Designing a minibinder for a helical surface of HxsD

This site on the His-Xaa-Ser system protein HxsD, from an unclassified Thiomonas, poses a problem of mixed chemistry. Leucines, isoleucines and phenylalanines lie among arginines and glutamates along a mostly helical stretch, so a binder must cover hydrocarbon while leaving charged groups either solvated or paired. All structures and binding changes here are computed by a model that assesses predicted interfaces; none is measured.

The target sequence: MQMLTLSFDAKLYEAESIQKAAYRFIDRLAAQIALVNSQIICELRSDKPLSQDQADRLRQDFNKEVLDQQLRLRIKRETEQERNLILSLAFSRTEFQSLE

The starting minibinder, 90 residues long: MNAKEFLKMLSKAMGSEAFNEMVLSNLKGKSEKEKAMAQIELVLFMTGKGSERLAQVIYDDFSEEELEAVAEFADAVIERAERKLKKMRQ

In silico complex, binder last:
């Protein structure tokens, strides 16, 4: 078992984004996330030993995924009205059919 | 815009042959998941918010049950478009 520890400034990153990023790696890693003194501490545990190069690449890949998830979360929040409209329409088939 | 307002806009737009042809071109003949994605894209287009990235974000957030419901609504839209076009071409 091998563990990587990453730290994210809570003023710049959201824990939800980090949680979503960790979930993308759930097949390979177990993740634990905690808030400590304005830092979001993310521990990634691998069942297999990692070479230094593999650990460095995993760290880079995880950081890239965190940024992607943060962008996705921002876009989701900015488009919540459209998401809710689409869902409301999905359950409005009877009303739609009555308009003809 | 809320769902009731959208349904009125959609019903009015479906008075157009060109609009109904566009509906069938985008929705008909697709798998359930592809149809749900296309339906999301259509709604975003009609509200002026269309982007492929946005549609994908919304799609990924829905459960399988919710995507099934979206696809079922798309089927109702397809059925109406087919009926409207048949009458317009008689």
């Amino acid at each position: 078992m091998q563990m990587l520890t990453l730290s994210f400034d809570a003023k710049l990153y959201e824990a939800e984004s980090i949680q979503k990023a960790a979930y993308r790696f759930i097949d390979r890693l177990a993740a634990q996330i905690a808030l400590v003194n304005s830092q979001i501490i993310c521990e990634l545990r691998s069942d297999k030993p990692l070479s230094q190069d593999q650990a460095d690449r995993l760290r880079q890949d995880f950081n890239k995924e965190v940024l992607d998830q943060q962008l996705r979360l921002r876009i989701k929040r900015e488009t919540e009205q459209e998401r809710n409209l689409i869902l409301s329409l999905a359950f409005s088939r009877t009303e739609f059919q009555s308009l003809e | 815009m809320n769902a009731k307002e959208f349904l009125k806009m959609l019903s009015k737009a479906m008075g157009s042959e060109a609009f109904n042809e566009m509906v069938l071109s985008n929705l008909k003949g697709k798998s359930e998941k592809e149809k749900a994605m296309a339906q999301i894209e259509l709604v975003l287009f009609m509200t002026g918010k269309g982007s492929e990235r946005l549609a994908q974000v919304i799609y990924d957030d829905f459960s399988e049950e919710e995507l099934e419901a979206v696809a079922e609504f798309a089927d109702a839209v397809i059925e109406r478009a087919e009926r409207k076009l048949k009458k317009m071409r008689q």

Initially, binder Ile40, Val43, Ile58, Phe62 and Val70 gather around target Ile86, while binder helices 1 and 5 enclose target Phe96. Binder Lys49 and Asp61 form salt bridges with target Glu82 and Arg83, respectively. Each mutant is a change to the binder, made on and compared with the best design so far, the incumbent.

The mutant p.Glu66Gln is predicted to be tolerated, and the starting design stays the incumbent. This helix 5 position rests against target Leu87 as either acid or amide, which suggests that the contact uses the side chain's carbons and has little need of its charge.

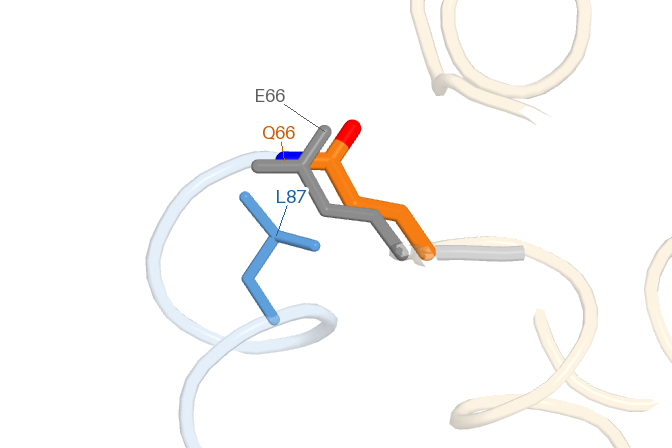
The change p.Glu66Gln beside target Leu87, with the old side chain gray, the new one orange and the target blue. Dashes in these pictures mark polar contacts in a single prediction; only those that persist from model to model count as bonds in the text.

With p.Lys8Arg/p.Glu72Gln, the prediction hardly moves. On helix 1, Lys8 grazes target Leu99, whereas arginine finds no lasting partner; on helix 5, position 72 only brushes target Arg93 in either form. Binder Leu54 and Ala76 pick up target Ile75 and Gln97, respectively, without evident benefit, and neither change is kept.

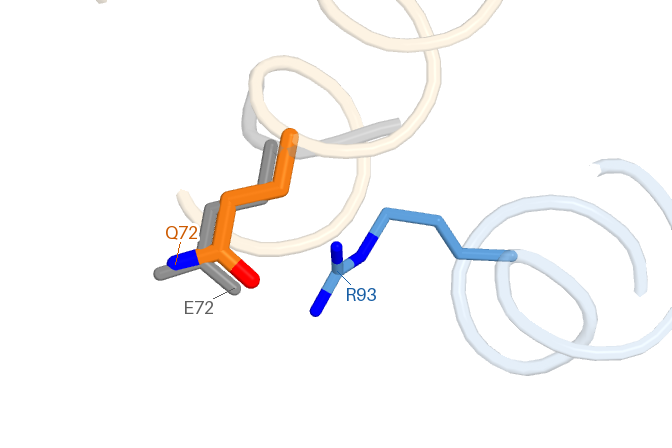
The change p.Glu72Gln near target Arg93.

The mutant p.Arg80Thr/p.Lys84Ala comes out level and is set aside. On helix 5, Thr80 still lies against target Phe96 and Glu100, but trades arginine's salt bridge and its bond to the Phe96 backbone for a hydrogen bond to Glu100. Ala84 gives up only a faint touch. A new salt bridge between binder Glu79 and target Arg93 may help compensate.

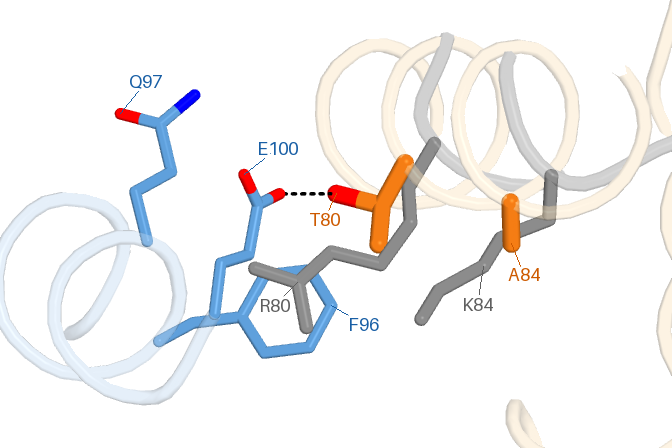
The changes p.Arg80Thr/p.Lys84Ala with target Phe96, Gln97 and Glu100.

On helix 3, p.Val43Thr is tolerated in the prediction, without displacing the incumbent. Threonine keeps valine's contacts with target Leu85 and Ile86 but loses Leu89. Its similar branched shape probably preserves enough of the fit despite the hydroxyl.

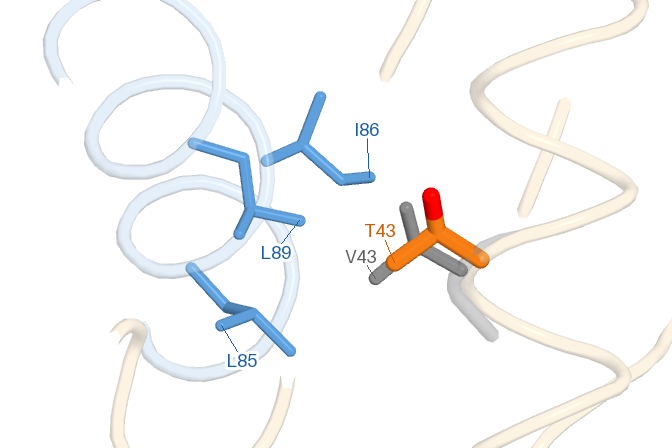
The change p.Val43Thr among target Leu85, Ile86 and Leu89.

The prediction for p.Ala76Leu is neutral, so alanine stays. Both side chains reach from helix 5 to target Arg93 and Phe96, and binder Arg80 adds a hydrogen bond to the target Leu99 backbone. The extra bulk itself finds no new partner.

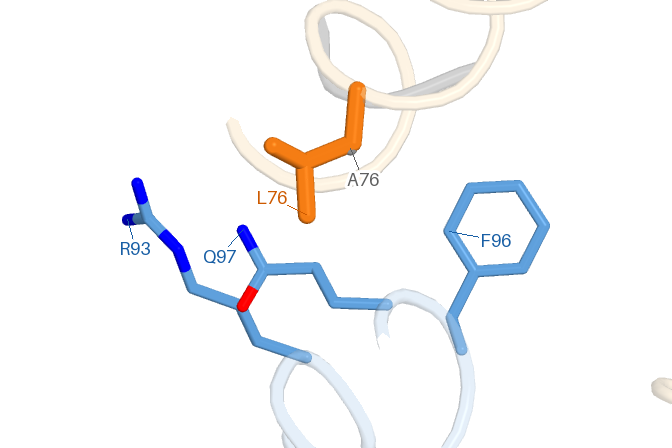
The change p.Ala76Leu with target Arg93, Phe96 and Gln97.

The mutant p.Leu7Val/p.Lys84Arg finishes even in the prediction and is not adopted. The shorter Val7 on helix 1 holds target Phe96, releases Leu89 and Glu95, and meets Leu99; Arg84 has no stable partner. Binder Met14, Val43 and Ile58 lose some packing, while binder Lys49, Leu54 and Val57 gain contacts with target Glu78, Ile75 and Arg72. The gains and losses plausibly cancel.

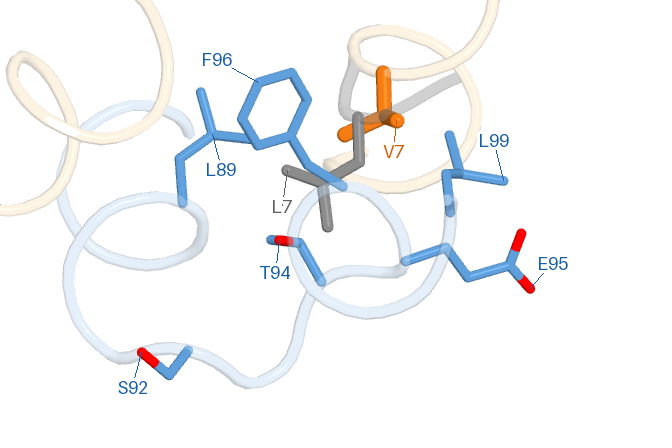
The change p.Leu7Val with target Leu89, Glu95, Phe96 and Leu99.

Next, p.Thr47Ala/p.Arg83Trp is predicted to be tolerated, leaving the incumbent in place. Helix 3 loses the glancing contact of Thr47 with target Glu82 and Leu85, and helix 5 loses the salt bridge from binder Arg83 to target Glu100. Neither replacement engages the target, so that bridge appears dispensable.

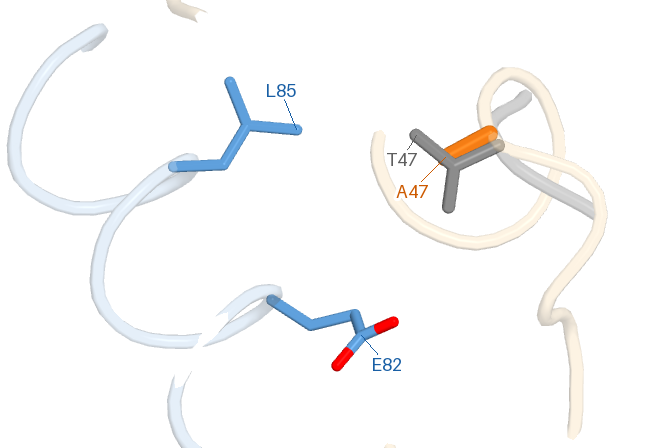
The change p.Thr47Ala near target Glu82 and Leu85.

The change p.Asp60Tyr makes no appreciable difference to predicted binding and is dropped. Neither residue holds onto the target from this helix 4 position, so the aromatic ring apparently has nothing to cover.

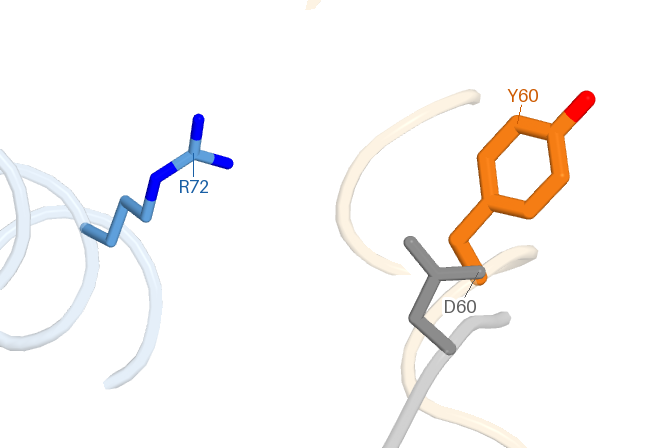
The change p.Asp60Tyr with target Arg72.

The mutant p.Arg53Met/p.Val70Tyr is predicted to be severely damaging and is discarded. In the incumbent, Arg53 on helix 4 has no consistent target partner, while Val70 on helix 5 sits against target Ile86. The mutant cannot be placed reliably, so its contacts are unknown. Tyrosine may crowd a space suited to valine, but the loss of arginine could also be responsible.

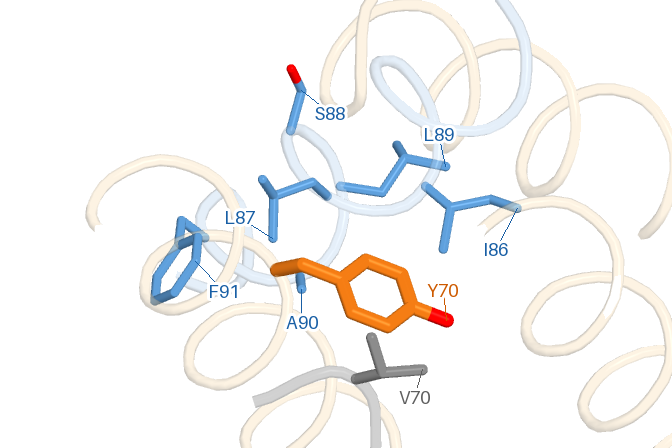
The change p.Val70Tyr, laid onto the earlier design's pose, with target Ile86 through Phe91.

At the amino terminus, p.Met1Pro leaves the prediction essentially unchanged, and the incumbent stands. Either residue merely skims target Leu85, consistent with a peripheral position that contributes little.

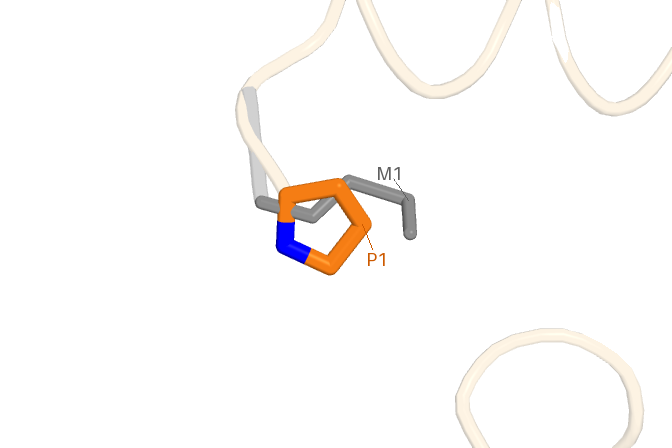
The change p.Met1Pro, with no target residue close enough to draw.

The mutant p.Ala3Lys/p.Asp61Gln comes out ahead in the prediction and becomes the incumbent, carrying both changes forward. On helix 1, Ala3 touches target Ser88 and Leu89. Lysine keeps Ser88, gives up Leu89, and reaches far enough to hydrogen-bond to Ser92 and form a salt bridge with Glu95. On helix 4, Gln61 still lies against target Arg83 but exchanges the salt bridge for hydrogen bonds to target Thr79 and Arg83, as suits a longer side chain that can both donate and accept. Binder Phe73 also gains target Ser92, and binder Glu79 pairs with target Arg93. The richer polar network may explain the gain, though neither change can be credited alone.

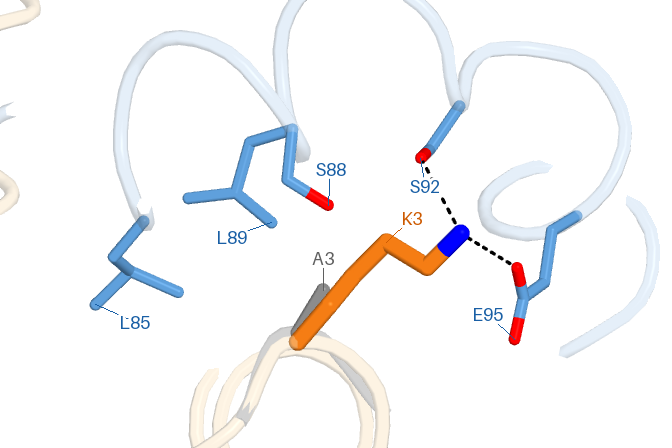
The change p.Ala3Lys with target Leu85, Ser88, Leu89, Ser92 and Glu95.

Against this incumbent, p.Gln56Glu falls far behind in the prediction and is rejected. Gln56 on helix 4 has no persistent contact with the target, and the mutant yields no trustworthy binding arrangement. The change adds a negative charge at nearly constant size, but the contacts do not explain the result.

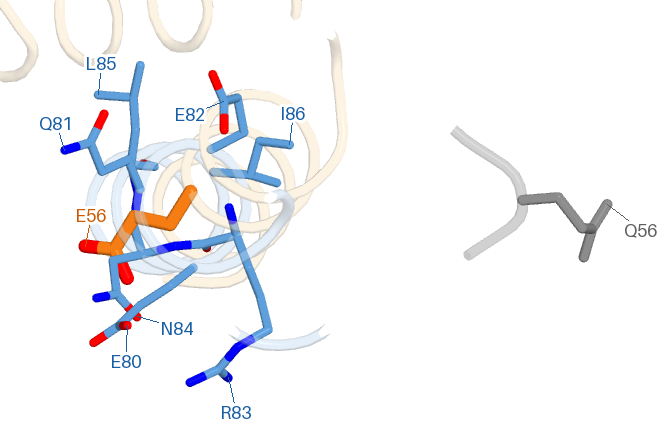
The change p.Gln56Glu, overlaid on the earlier design's pose, with target Glu80 through Ile86.

For p.Thr47Ile/p.Arg53Leu, the predicted effect is strongly damaging, and the incumbent stays. Beforehand, binder Thr47 only brushes target Leu85 and Arg53 has no settled partner; afterwards, the binder's placement is uncertain. Both mutants that make position 53 hydrophobic fare poorly, which casts suspicion on removing this arginine, but each carries another change that could be the cause.

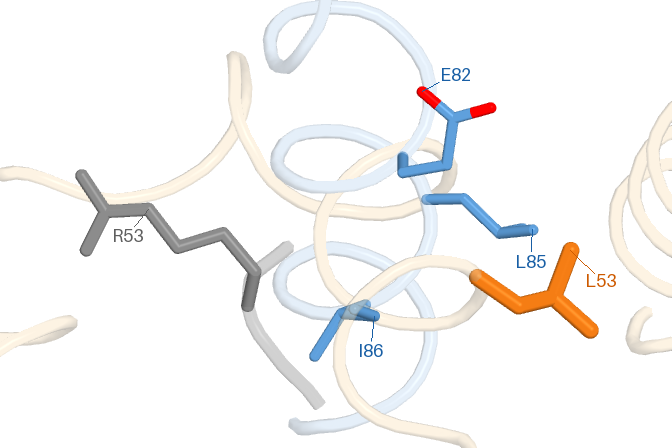
The change p.Arg53Leu, superimposed on the earlier design's pose, with target Glu82, Leu85 and Ile86.

The charge reversal p.Lys4Glu is predicted to be tolerated but is not retained. Lys4 on helix 1 scarcely reaches target Glu95, and glutamate puts a like charge near it. Water may screen the repulsion at this edge of the interface.

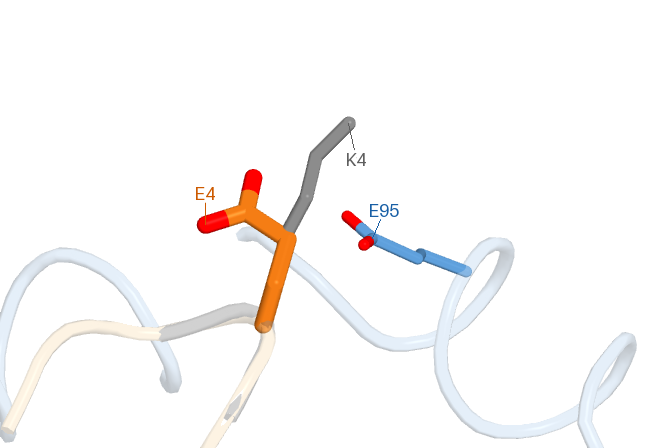
The change p.Lys4Glu near target Glu95.

The mutant p.Arg80Met/p.Lys84Arg comes out neither ahead nor behind in the prediction, so the incumbent remains. Met80 preserves packing against target Phe96 and Glu100 but loses the hydrogen bond to the Phe96 backbone. Arg84 exchanges lysine's faint contact with Glu100 for a bond to the target Leu99 backbone, and binder Ser11 replaces Leu7 against Leu99. As with threonine, packing at position 80 seems to survive without arginine's charge.

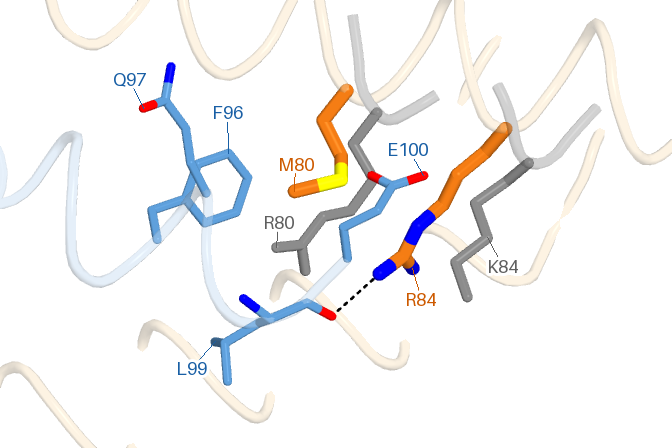
The changes p.Arg80Met/p.Lys84Arg with target Phe96, Gln97, Leu99 and Glu100.

The prediction puts p.Gln61Asp/p.Phe73Ile far behind, and neither change is kept. Asp61 swaps glutamine's hydrogen bonds for salt bridges to target Lys76 and Arg83. On helix 5, Ile73 retains target Ala90, Arg93 and Phe96 but loses Leu89 and Ser92. Binder Leu7 and Met14 also leave target Phe96, and binder Val43 leaves target Leu89. Removing the broad ring plausibly loosens the hydrophobic cluster, although its effect cannot be separated from the reversion at position 61.

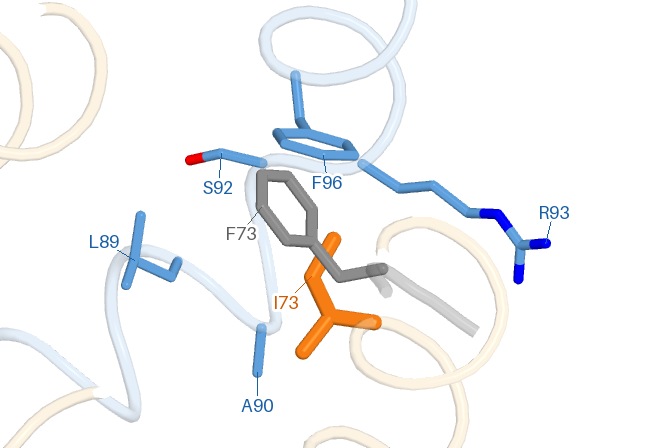
The change p.Phe73Ile among target Leu89, Ala90, Ser92, Arg93 and Phe96.

The mutant p.Leu54Arg is predicted to be strongly advantageous and takes over as the incumbent. From helix 4, leucine touches target Thr79, whereas arginine lies against both Thr79 and Ile75. Binder Arg53 now meets target Ile75, binder Val57 meets target Arg72, and binder Lys49 bonds to the target Glu78 backbone, although binder Gln61 loses its bond to Thr79. Arg54 forms no salt bridge, so the benefit probably comes from its long side chain extending the packing, with the charged tip left in water, and from its neighbours settling against the target.

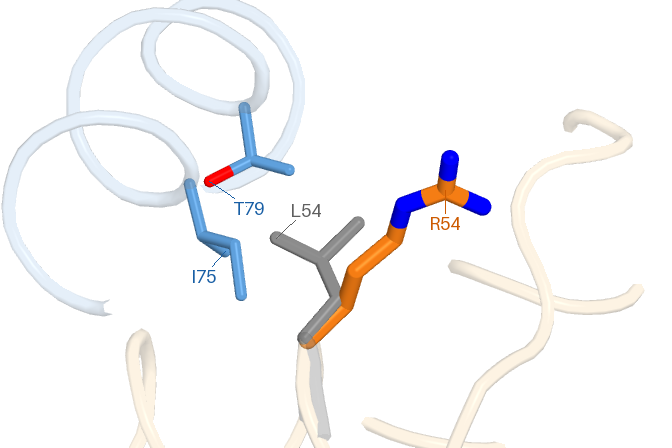
The change p.Leu54Arg with target Ile75 and Thr79, the old binder laid onto the new pose.

The best design overall is therefore p.Ala3Lys/p.Leu54Arg/p.Asp61Gln, which comes out far ahead of the start in the prediction and has a confidently modelled interface.

Its sequence: MNKKEFLKMLSKAMGSEAFNEMVLSNLKGKSEKEKAMAQIELVLFMTGKGSERRAQVIYDQFSEEELEAVAEFADAVIERAERKLKKMRQ

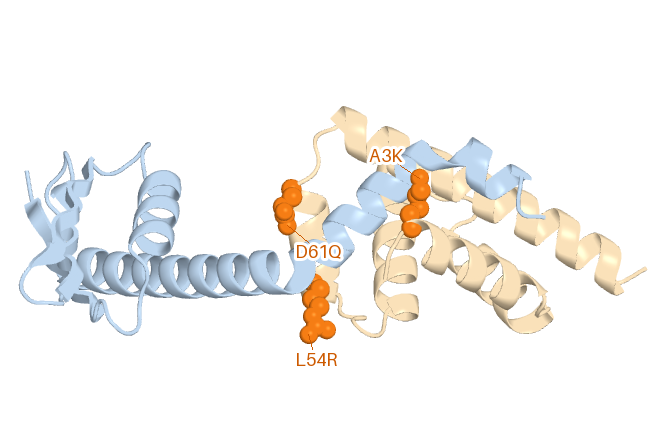
The final complex, with the target pale blue, the binder pale orange and the side chains that differ from the start as orange spheres.

For this target, the predictions favor a hydrophobic centre with long polar side chains around it. Binder Phe6, Ile40, Val43, Ile58, Phe62 and Val70 cover the patch formed by target Leu85, Ile86, Leu87 and Leu89, while binder Leu7, Leu10, Met14, Val77 and the aromatic Phe73 surround target Phe96. At the margins, they favor Arg54 lying along target Ile75 and Thr79 and, as a pair, Lys3 reaching target Ser92 and Glu95 with Gln61 beside target Arg83. Binder Lys49 supplies a positive partner for target Glu82.

The predictions are largely indifferent to the substitutions tried at binder positions 66, 76, 80, 83 and 84. They argue against glutamate at binder position 56, and against the combinations tested of a hydrophobic residue at 53 with Tyr70 or Ile47, and of Ile73 with Asp61. Even a position with no apparent target contact should not be assumed free to change.